The target here is a STAS domain-containing protein from Paracoccaceae, and the binder is a nanobody. STAS domains take their name from sulfate transporters and anti-sigma factor antagonists. Everything below, structures and binding outcomes alike, is computed; nothing has been measured at the bench.

Target sequence: MPLSCWNERGTGELPSDHLFHGGRMTTLALAPRLDLMHAEHACTEIRACAGQDLVLDAGRVTHLGALGLQILLAAARSWRDAGLALTISPRSTAFDDALVLFGLPLAALQSEGVA

Starting nanobody: EVQLLESGGGLVQAGDSLRLSCAASGRTDSLYVAGWFRQAPGKEREFVAAINLLDGNTYYADSVKGRFTISRDNAKNTVYLQMNSLKPEDTAIYYCAASPVGYDGGGFRPSDFKYWGQGTQVTVSS

Computed backbone of the complex, before any changes:
């Protein structure tokens, strides 16, 4: 249930004191498949990185469907709301092809954070 | 959901070599970093070595640099620590650690790692 994973508790307020431990960029490796069986785990792992700027390494992604995309869109909104950066880099060909298929720009899945 | 199992510890003499293995099982396909820590009696757990599982870059504590080598076998989901020129001060419990998250500039504190093995004893006699 990817949407239930990313309800109010999964996108809530980020503790501000975690921002002072910044100075290190956190990178989370995305699993190769972001399908029904793996979507909840991916959501849980992304949520665990809340409160800090985050890079999602999508270089291993072989399959990105609607559920995985939903999770990434929700994550981008959550990081934007927190004023934190979320970047997806590097990306596999399969990842970029999925964005084209769904008609989404990469920027929809990212957050610039505050200056 | 990741289990780590260390092996290869034992009793050796100063100057000997020993190779530790860390086999990972479970959901290992999103692990970003793996490494080794050690804890001597009465001391805090300290960083020994790490490897970035995506790009293969390796990192070492100053005290082991040049003597220890970390490596991996992705087909076996196993990370190794080759320990050469062992000294009595290398005596410790050695722990394998891994995480799906990594940090630029070196995230090598125990709190940076999500998964831990139970440890393997290395004893170096003089």
């Amino acid at each position: 249930m990817p949407l239930s994973c990313w309800n109010e508790r999964g996108t809530g307020e980020l503790p501000s004191d975690h921002l002072f431990h910044g100075g290190r960029m956190t990178t989370l490796a995305l699993a190769p498949r972001l399908d029904l069986m793996h979507a909840e785990h991916a959501c849980t792992e992304i949520r665990a990185c809340a409160g800090q700027d985050l890079v999602l390494d999508a270089g291993r992604v072989t399959h990105l469907g609607a559920l995985g995309l939903q999770i990434l869109l929700a994550a981008a909104r959550s990081w934007r709301d927190a004023g934190l950066a979320l970047t997806i880099s590097p990306r596999s060909t399969a990842f970029d092809d999925a964005l084209v298929l769904f008609g989404l720009p990469l920027a929809a899945l990212q957050s610039e954070g505050v200056a | 959901e990741v289990q780590l199992l260390e092996s290869g510890g034992g009793l050796v003499q100063a100057g000997d070599s020993l190779r530790l293995s860390c086999a990972a099982s479970g959901r290992t396909d999103s692990l970003y970093v793996a490494g080794w820590f050690r804890q001597a009696p009465g001391k805090e757990r300290e960083f020994v070595a790490a490897i970035n599982l995506l790009d293969g870059n390796t990192y070492y504590a100053d005290s082991v640099k040049g003597r220890f080598t970390i490596s991996r076998d992705n087909a076996k989901n196993t990370v190794y620590l080759q320990m050469n020129s062992l000294k009595p001060e290398d005596t410790a419990i050695y722990y394998c650690a891994a995480s799906p998250v990594g940090y630029d500039g070196g995230g090598f504190r125990p709190s940076d790692f999500k998964y831990w093995g139970q440890g393997t004893q290395v004893t170096v006699s003089s």

Numbering is sequential along each chain as shown, not an antibody scheme. In the model, the nanobody's CDR3 runs beside the target strand Met25 to Ala29. Binder Pro100, Gly102 and Asp104 make backbone-to-backbone hydrogen bonds with target Ala29, Thr27 and Met25. Around that core, binder Val101 packs on Leu28, Tyr103 on Arg24 and Thr26, and Tyr32 (CDR1) on Thr27 and Ala29. Two salt bridges sit further along CDR3: Asp112 with target Arg24, and Lys114 with target Glu45 on a helix. CDR1 also reaches His41, Ala31, Pro32 and Arg60, while Leu54 in CDR2 packs on Asp57 and Arg60. Each variant below changes the parent, meaning the best design so far.

The first substitution is glycine 107 to tyrosine, in CDR3. The glycine has only marginal contact with target Arg24.

The glycine 107 to tyrosine variant is a drop: it is predicted to bind the target worse, so the parent stays. The model doesn't settle on a trustworthy placement, so there are no new contacts to read. A bulky ring may simply suit this glycine-rich stretch of loop poorly.

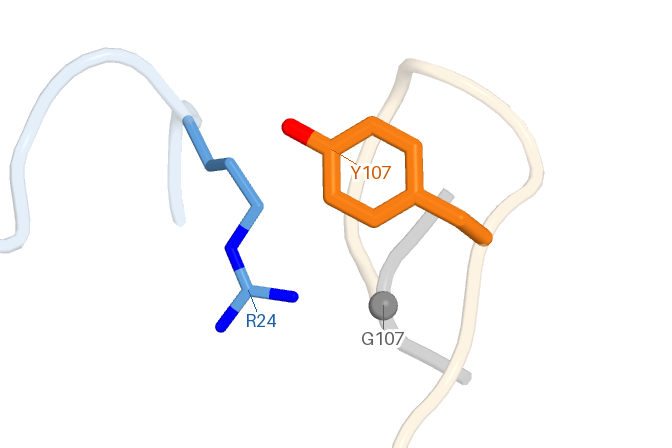
Glycine 107 to tyrosine laid onto the parent's pose, with the old side chain in gray, the new one in orange and target Arg24 in blue. Each close-up shows one of several predicted models, with close polar atoms joined by dashes; the description keeps to bonds found in a majority of the models.

Now lysine 114 to tyrosine, at the far end of CDR3. The lysine forms the salt bridge with target Glu45.

This variant probably binds much less strongly, going by the prediction, and the parent is kept. No reliable pose comes out of the model. The likely reason is charge: tyrosine is neutral and can't replace lysine's ionic partnership with Glu45.

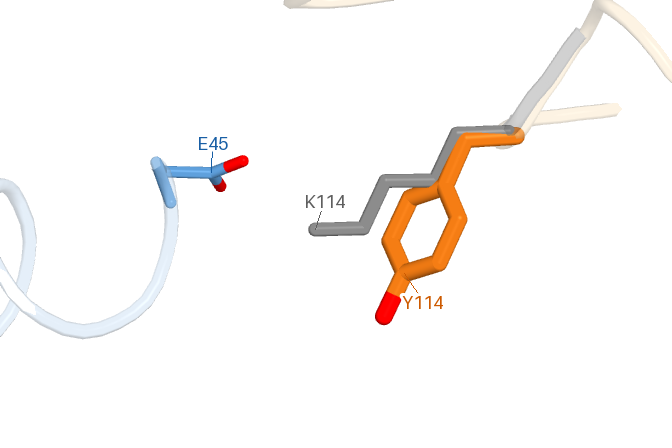
Lysine 114 to tyrosine laid onto the parent's pose, with target Glu45 drawn.

Next, glycine 102 to glutamate. This glycine sits mid-CDR3 and pairs with target Thr27 through backbone atoms on both sides.

Versus the parent, glycine 102 to glutamate is predicted to bind far worse, and it is not carried forward. The complex can't be placed with confidence, so the fate of the backbone bond is unknown. My guess is that the added negative charge is poorly accommodated beside this largely uncharged strand.

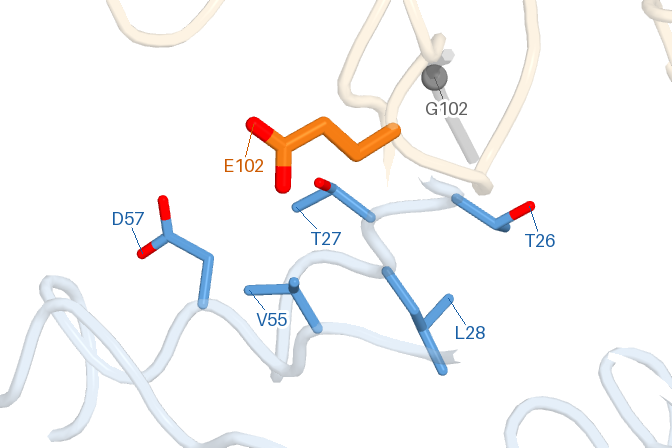
Glycine 102 to glutamate laid onto the parent's pose, with target Thr26, Thr27, Leu28, Val55 and Asp57 drawn.

Over in CDR1, the substitution is tyrosine 32 to aspartate. The tyrosine packs on target Thr27 and Ala29.

According to the structural model, this change greatly decreases binding to the target, and the parent is unchanged. Again there is no dependable pose. Putting a negative charge where an aromatic ring faced uncharged residues is a plausible cause.

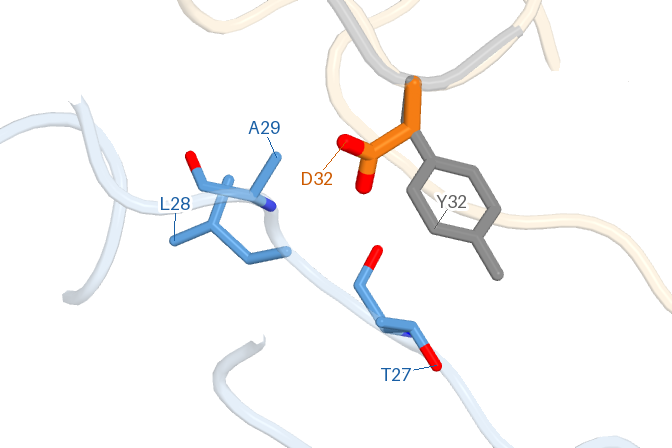
Tyrosine 32 to aspartate laid onto the parent's pose, with target Thr27, Leu28 and Ala29 drawn.

Same position, gentler chemistry: tyrosine 32 to phenylalanine. It keeps the ring that packs on Thr27 and Ala29 and removes only the hydroxyl.

The phenylalanine 32 variant behaves as a badly compromised binder in the prediction, and the parent stays. The model finds no pose it can stand behind. The contacts don't explain this, since the parent shows no hydrogen bond from that hydroxyl to the target.

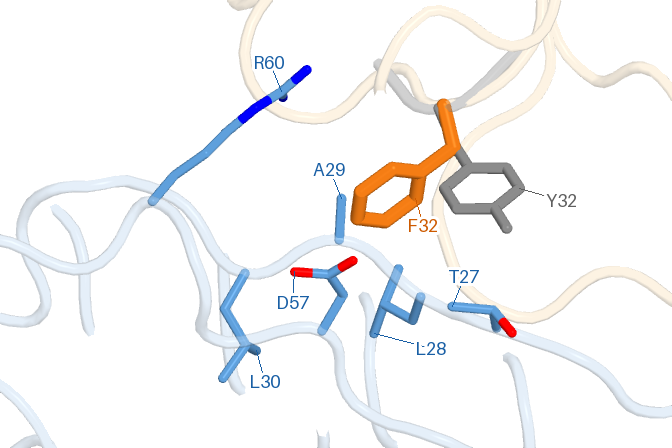
Tyrosine 32 to phenylalanine laid onto the parent's pose, with target Thr27, Leu28, Ala29, Leu30, Asp57 and Arg60 drawn.

Back in CDR3, tyrosine 103 to aspartate. The tyrosine packs across target Arg24 and Thr26.

The tyrosine 103 to aspartate variant is a drop, predicted to bind far worse than the parent. The binding arrangement is left unresolved. An acid near Arg24 might sound attractive, but it probably doesn't make up for losing the ring's packing surface.

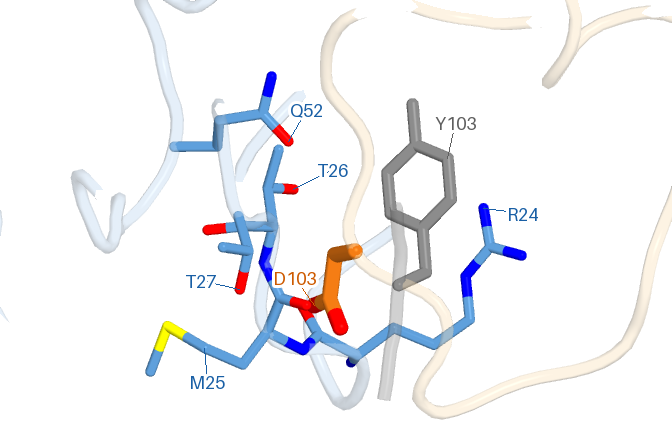
Tyrosine 103 to aspartate laid onto the parent's pose, with target Arg24, Met25, Thr26, Thr27 and Gln52 drawn.

Then valine 101 to arginine. The valine is a small greasy residue in CDR3 that packs on target Leu28.

This variant probably binds far less strongly, by the model's estimate, so the parent carries on. Once more the pose is too uncertain to interpret. A long, charged side chain is likely a poor stand-in for valine against leucine.

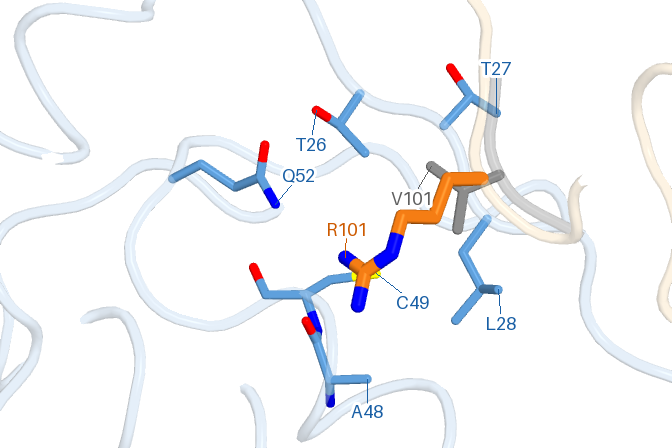
Valine 101 to arginine laid onto the parent's pose, with target Thr26, Thr27, Leu28, Ala48, Cys49 and Gln52 drawn.

Position 102 again, this time glycine 102 to tryptophan. The glycine's contribution is still the backbone pairing with target Thr27.

Versus the parent, glycine 102 to tryptophan is predicted to bind better, and it becomes the new parent. The backbone bond to Thr27 survives, though neighboring Val101 loses its packing on Leu28. The listed contacts don't account for the gain; they show only that a large, uncharged aromatic is compatible with the pairing.

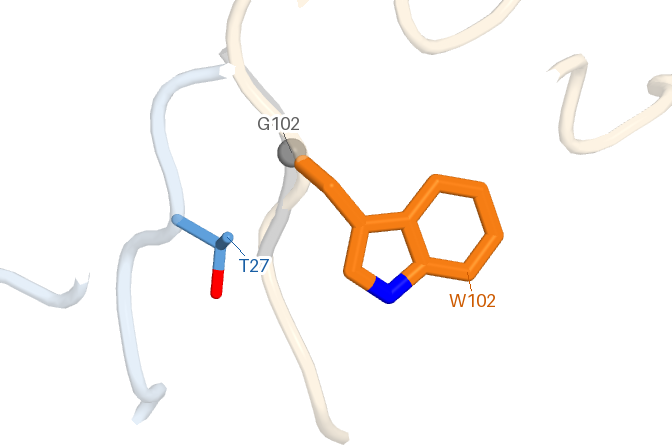
Glycine 102 to tryptophan, with target Thr27 drawn.

On top of Trp102 comes tyrosine 103 to histidine. As before, the tyrosine packs on target Arg24 and Thr26.

According to the structural model, this substitution increases binding to the target, and it is carried forward too. His103 keeps the packing on Arg24 and Thr26 and adds a hydrogen bond to Thr26. A smaller ring that still packs but brings an extra polar contact is a reasonable explanation.

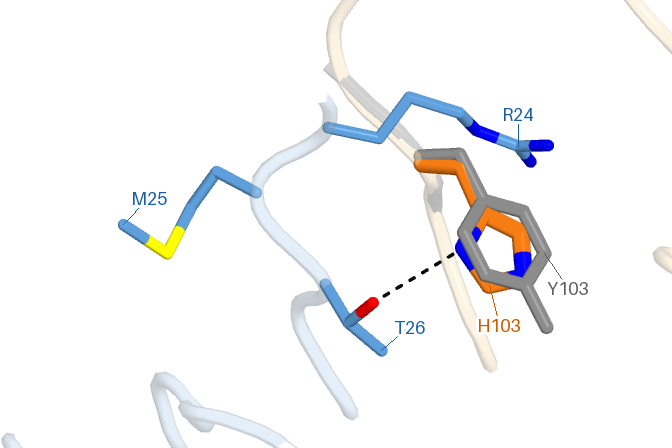
Tyrosine 103 to histidine, with target Arg24, Met25 and Thr26 drawn.

Now valine 101 to serine. In the current parent's model, valine 101 is again packed on target Leu28.

The serine 101 variant behaves as a severely compromised binder in the prediction, and the parent holds. Yet Ser101 still packs on Leu28, while binder Tyr32 picks up Leu28 and Lys114 packs on Glu45. The contact list doesn't explain the loss; serine's polarity against a leucine may be part of it.

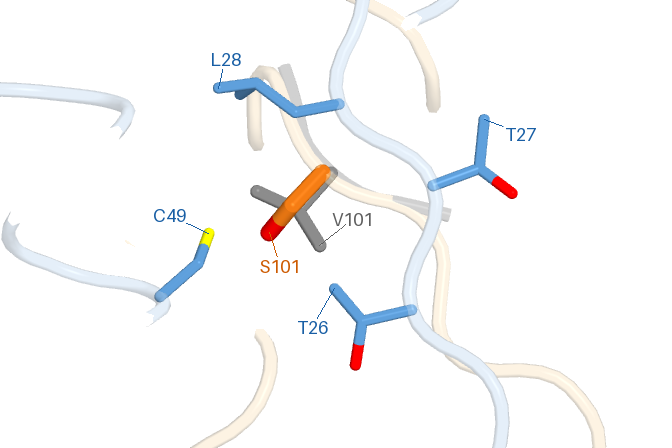
Valine 101 to serine, with target Thr26, Thr27, Leu28 and Cys49 drawn.

Glycine 106 to tyrosine returns to the glycine-rich part of CDR3. Gly106 makes only glancing contact with target Arg24.

The glycine 106 to tyrosine variant is a drop, with predicted binding worse than the parent's. Tyr106 manages no more than the same slight touch on Arg24. The added bulk seems to buy no useful contact, and may cost the loop some flexibility.

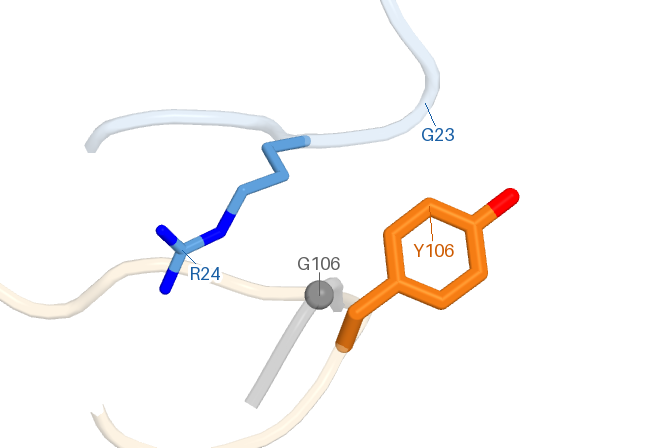
Glycine 106 to tyrosine, with target Gly23 and Arg24 drawn.

In CDR1, serine 30 to arginine. The serine packs on target Ala31.

This variant probably binds far less strongly, as modelled, and is not kept. Arg30 gives up the Ala31 contact and forms a salt bridge with Glu45 instead. That glutamate already has Lys114 as a partner in the parent, so a second positive charge there may add little.

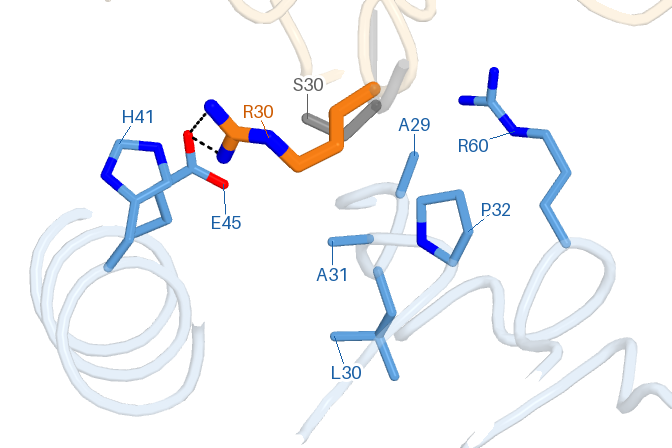
Serine 30 to arginine, with target Ala29, Leu30, Ala31, Pro32, His41, Glu45 and Arg60 drawn.

Glycine 106 to arginine puts a charge where tyrosine was tried, again starting from a glycine that only grazes target Arg24.

Versus the parent, glycine 106 to arginine is predicted to bind far worse, and the parent stays. Arg106 holds no stable contact with the target. Repulsion between two positive charges, 106 on the binder and 24 on the target, is the likely reason.

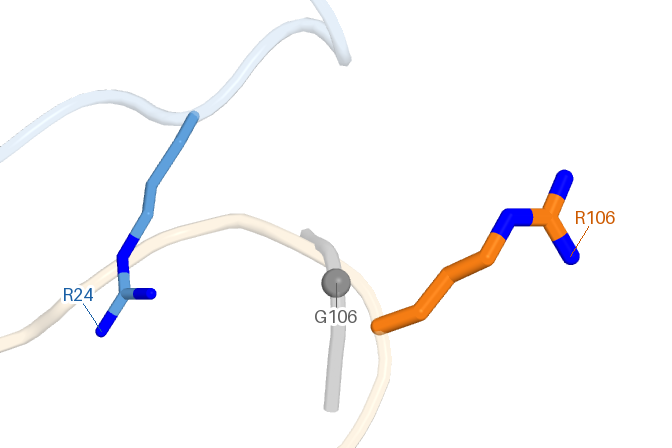
Glycine 106 to arginine, with target Arg24 drawn.

Position 32 once more: tyrosine 32 to alanine. In the current parent, the tyrosine packs on target Thr27 and Ala29 and also hydrogen-bonds to Asp57.

According to the structural model, this substitution greatly increases binding to the target, so Ala32 joins the parent. It does so despite giving up nearly everything: Ala32 just grazes Ala29. Binder Leu54 now packs on Asp57, perhaps because the smaller residue leaves room, but that one contact hardly explains so large a gain.

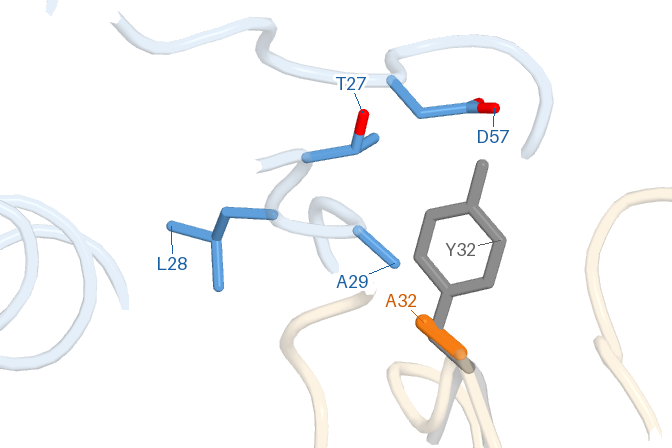
Tyrosine 32 to alanine, with target Thr27, Leu28, Ala29 and Asp57 drawn.

Finally, leucine 54 to aspartate in CDR2. This is the leucine that packs on target Asp57.

The aspartate 54 variant behaves as a heavily compromised binder in the prediction, and the parent is retained. No credible pose emerges. Placing one acid near another, with Asp57 opposite, probably creates repulsion where there was packing.

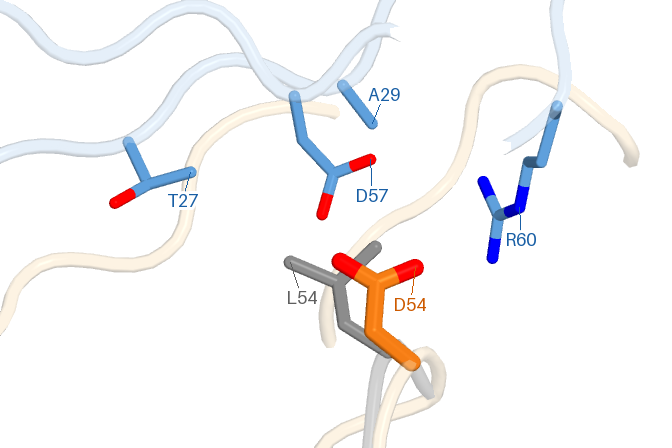
Leucine 54 to aspartate laid onto the parent's pose, with target Thr27, Ala29, Asp57 and Arg60 drawn.

The overall best is therefore the parent carrying Ala32, Trp102 and His103, predicted to bind far better than the starting nanobody.

Final sequence: EVQLLESGGGLVQAGDSLRLSCAASGRTDSLAVAGWFRQAPGKEREFVAAINLLDGNTYYADSVKGRFTISRDNAKNTVYLQMNSLKPEDTAIYYCAASPVWHDGGGFRPSDFKYWGQGTQVTVSS

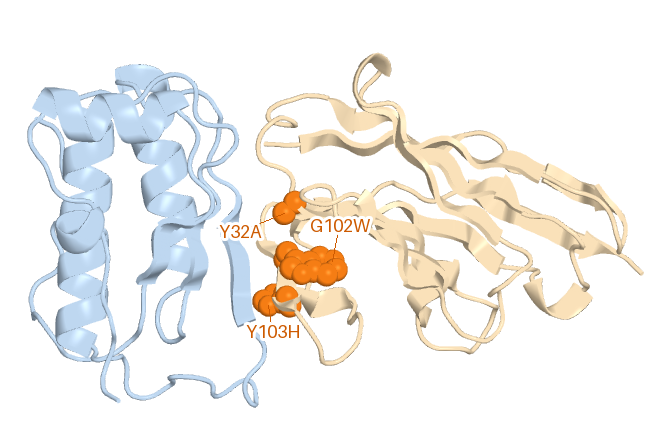
The whole final complex, with the target in pale blue, the binder in pale orange and the side chains that differ from the start as orange spheres.

So what does this target want from a binder? The predictions favor a CDR3 that pairs with the Met25 to Ala29 strand through the backbones of residues 100, 102 and 104. At 102, an uncharged tryptophan is favored and glutamate is not. At 103, keep a ring that can pack on Arg24 and Thr26, with histidine preferred over tyrosine and aspartate disfavored. At 101, stay with valine: both arginine and serine cost a lot, even though the final model no longer lists a Val101 contact.

Lysine at 114 suits Glu45, and neutral tyrosine does not replace it. Asp112 still bridges Arg24, though no substitution tests it. Keep glycine at 106 and 107, where tyrosine hurts, and avoid more positive charge near Arg24. In CDR1, a small serine at 30 is favored over arginine. In CDR2, leucine at 54 is favored over an acid facing Asp57.

Position 32 deserves the most caution. Alanine is strongly favored, but it was tried only with Trp102 and His103 present, whereas aspartate and phenylalanine failed in the original background. Whether alanine would help without those two changes remains open.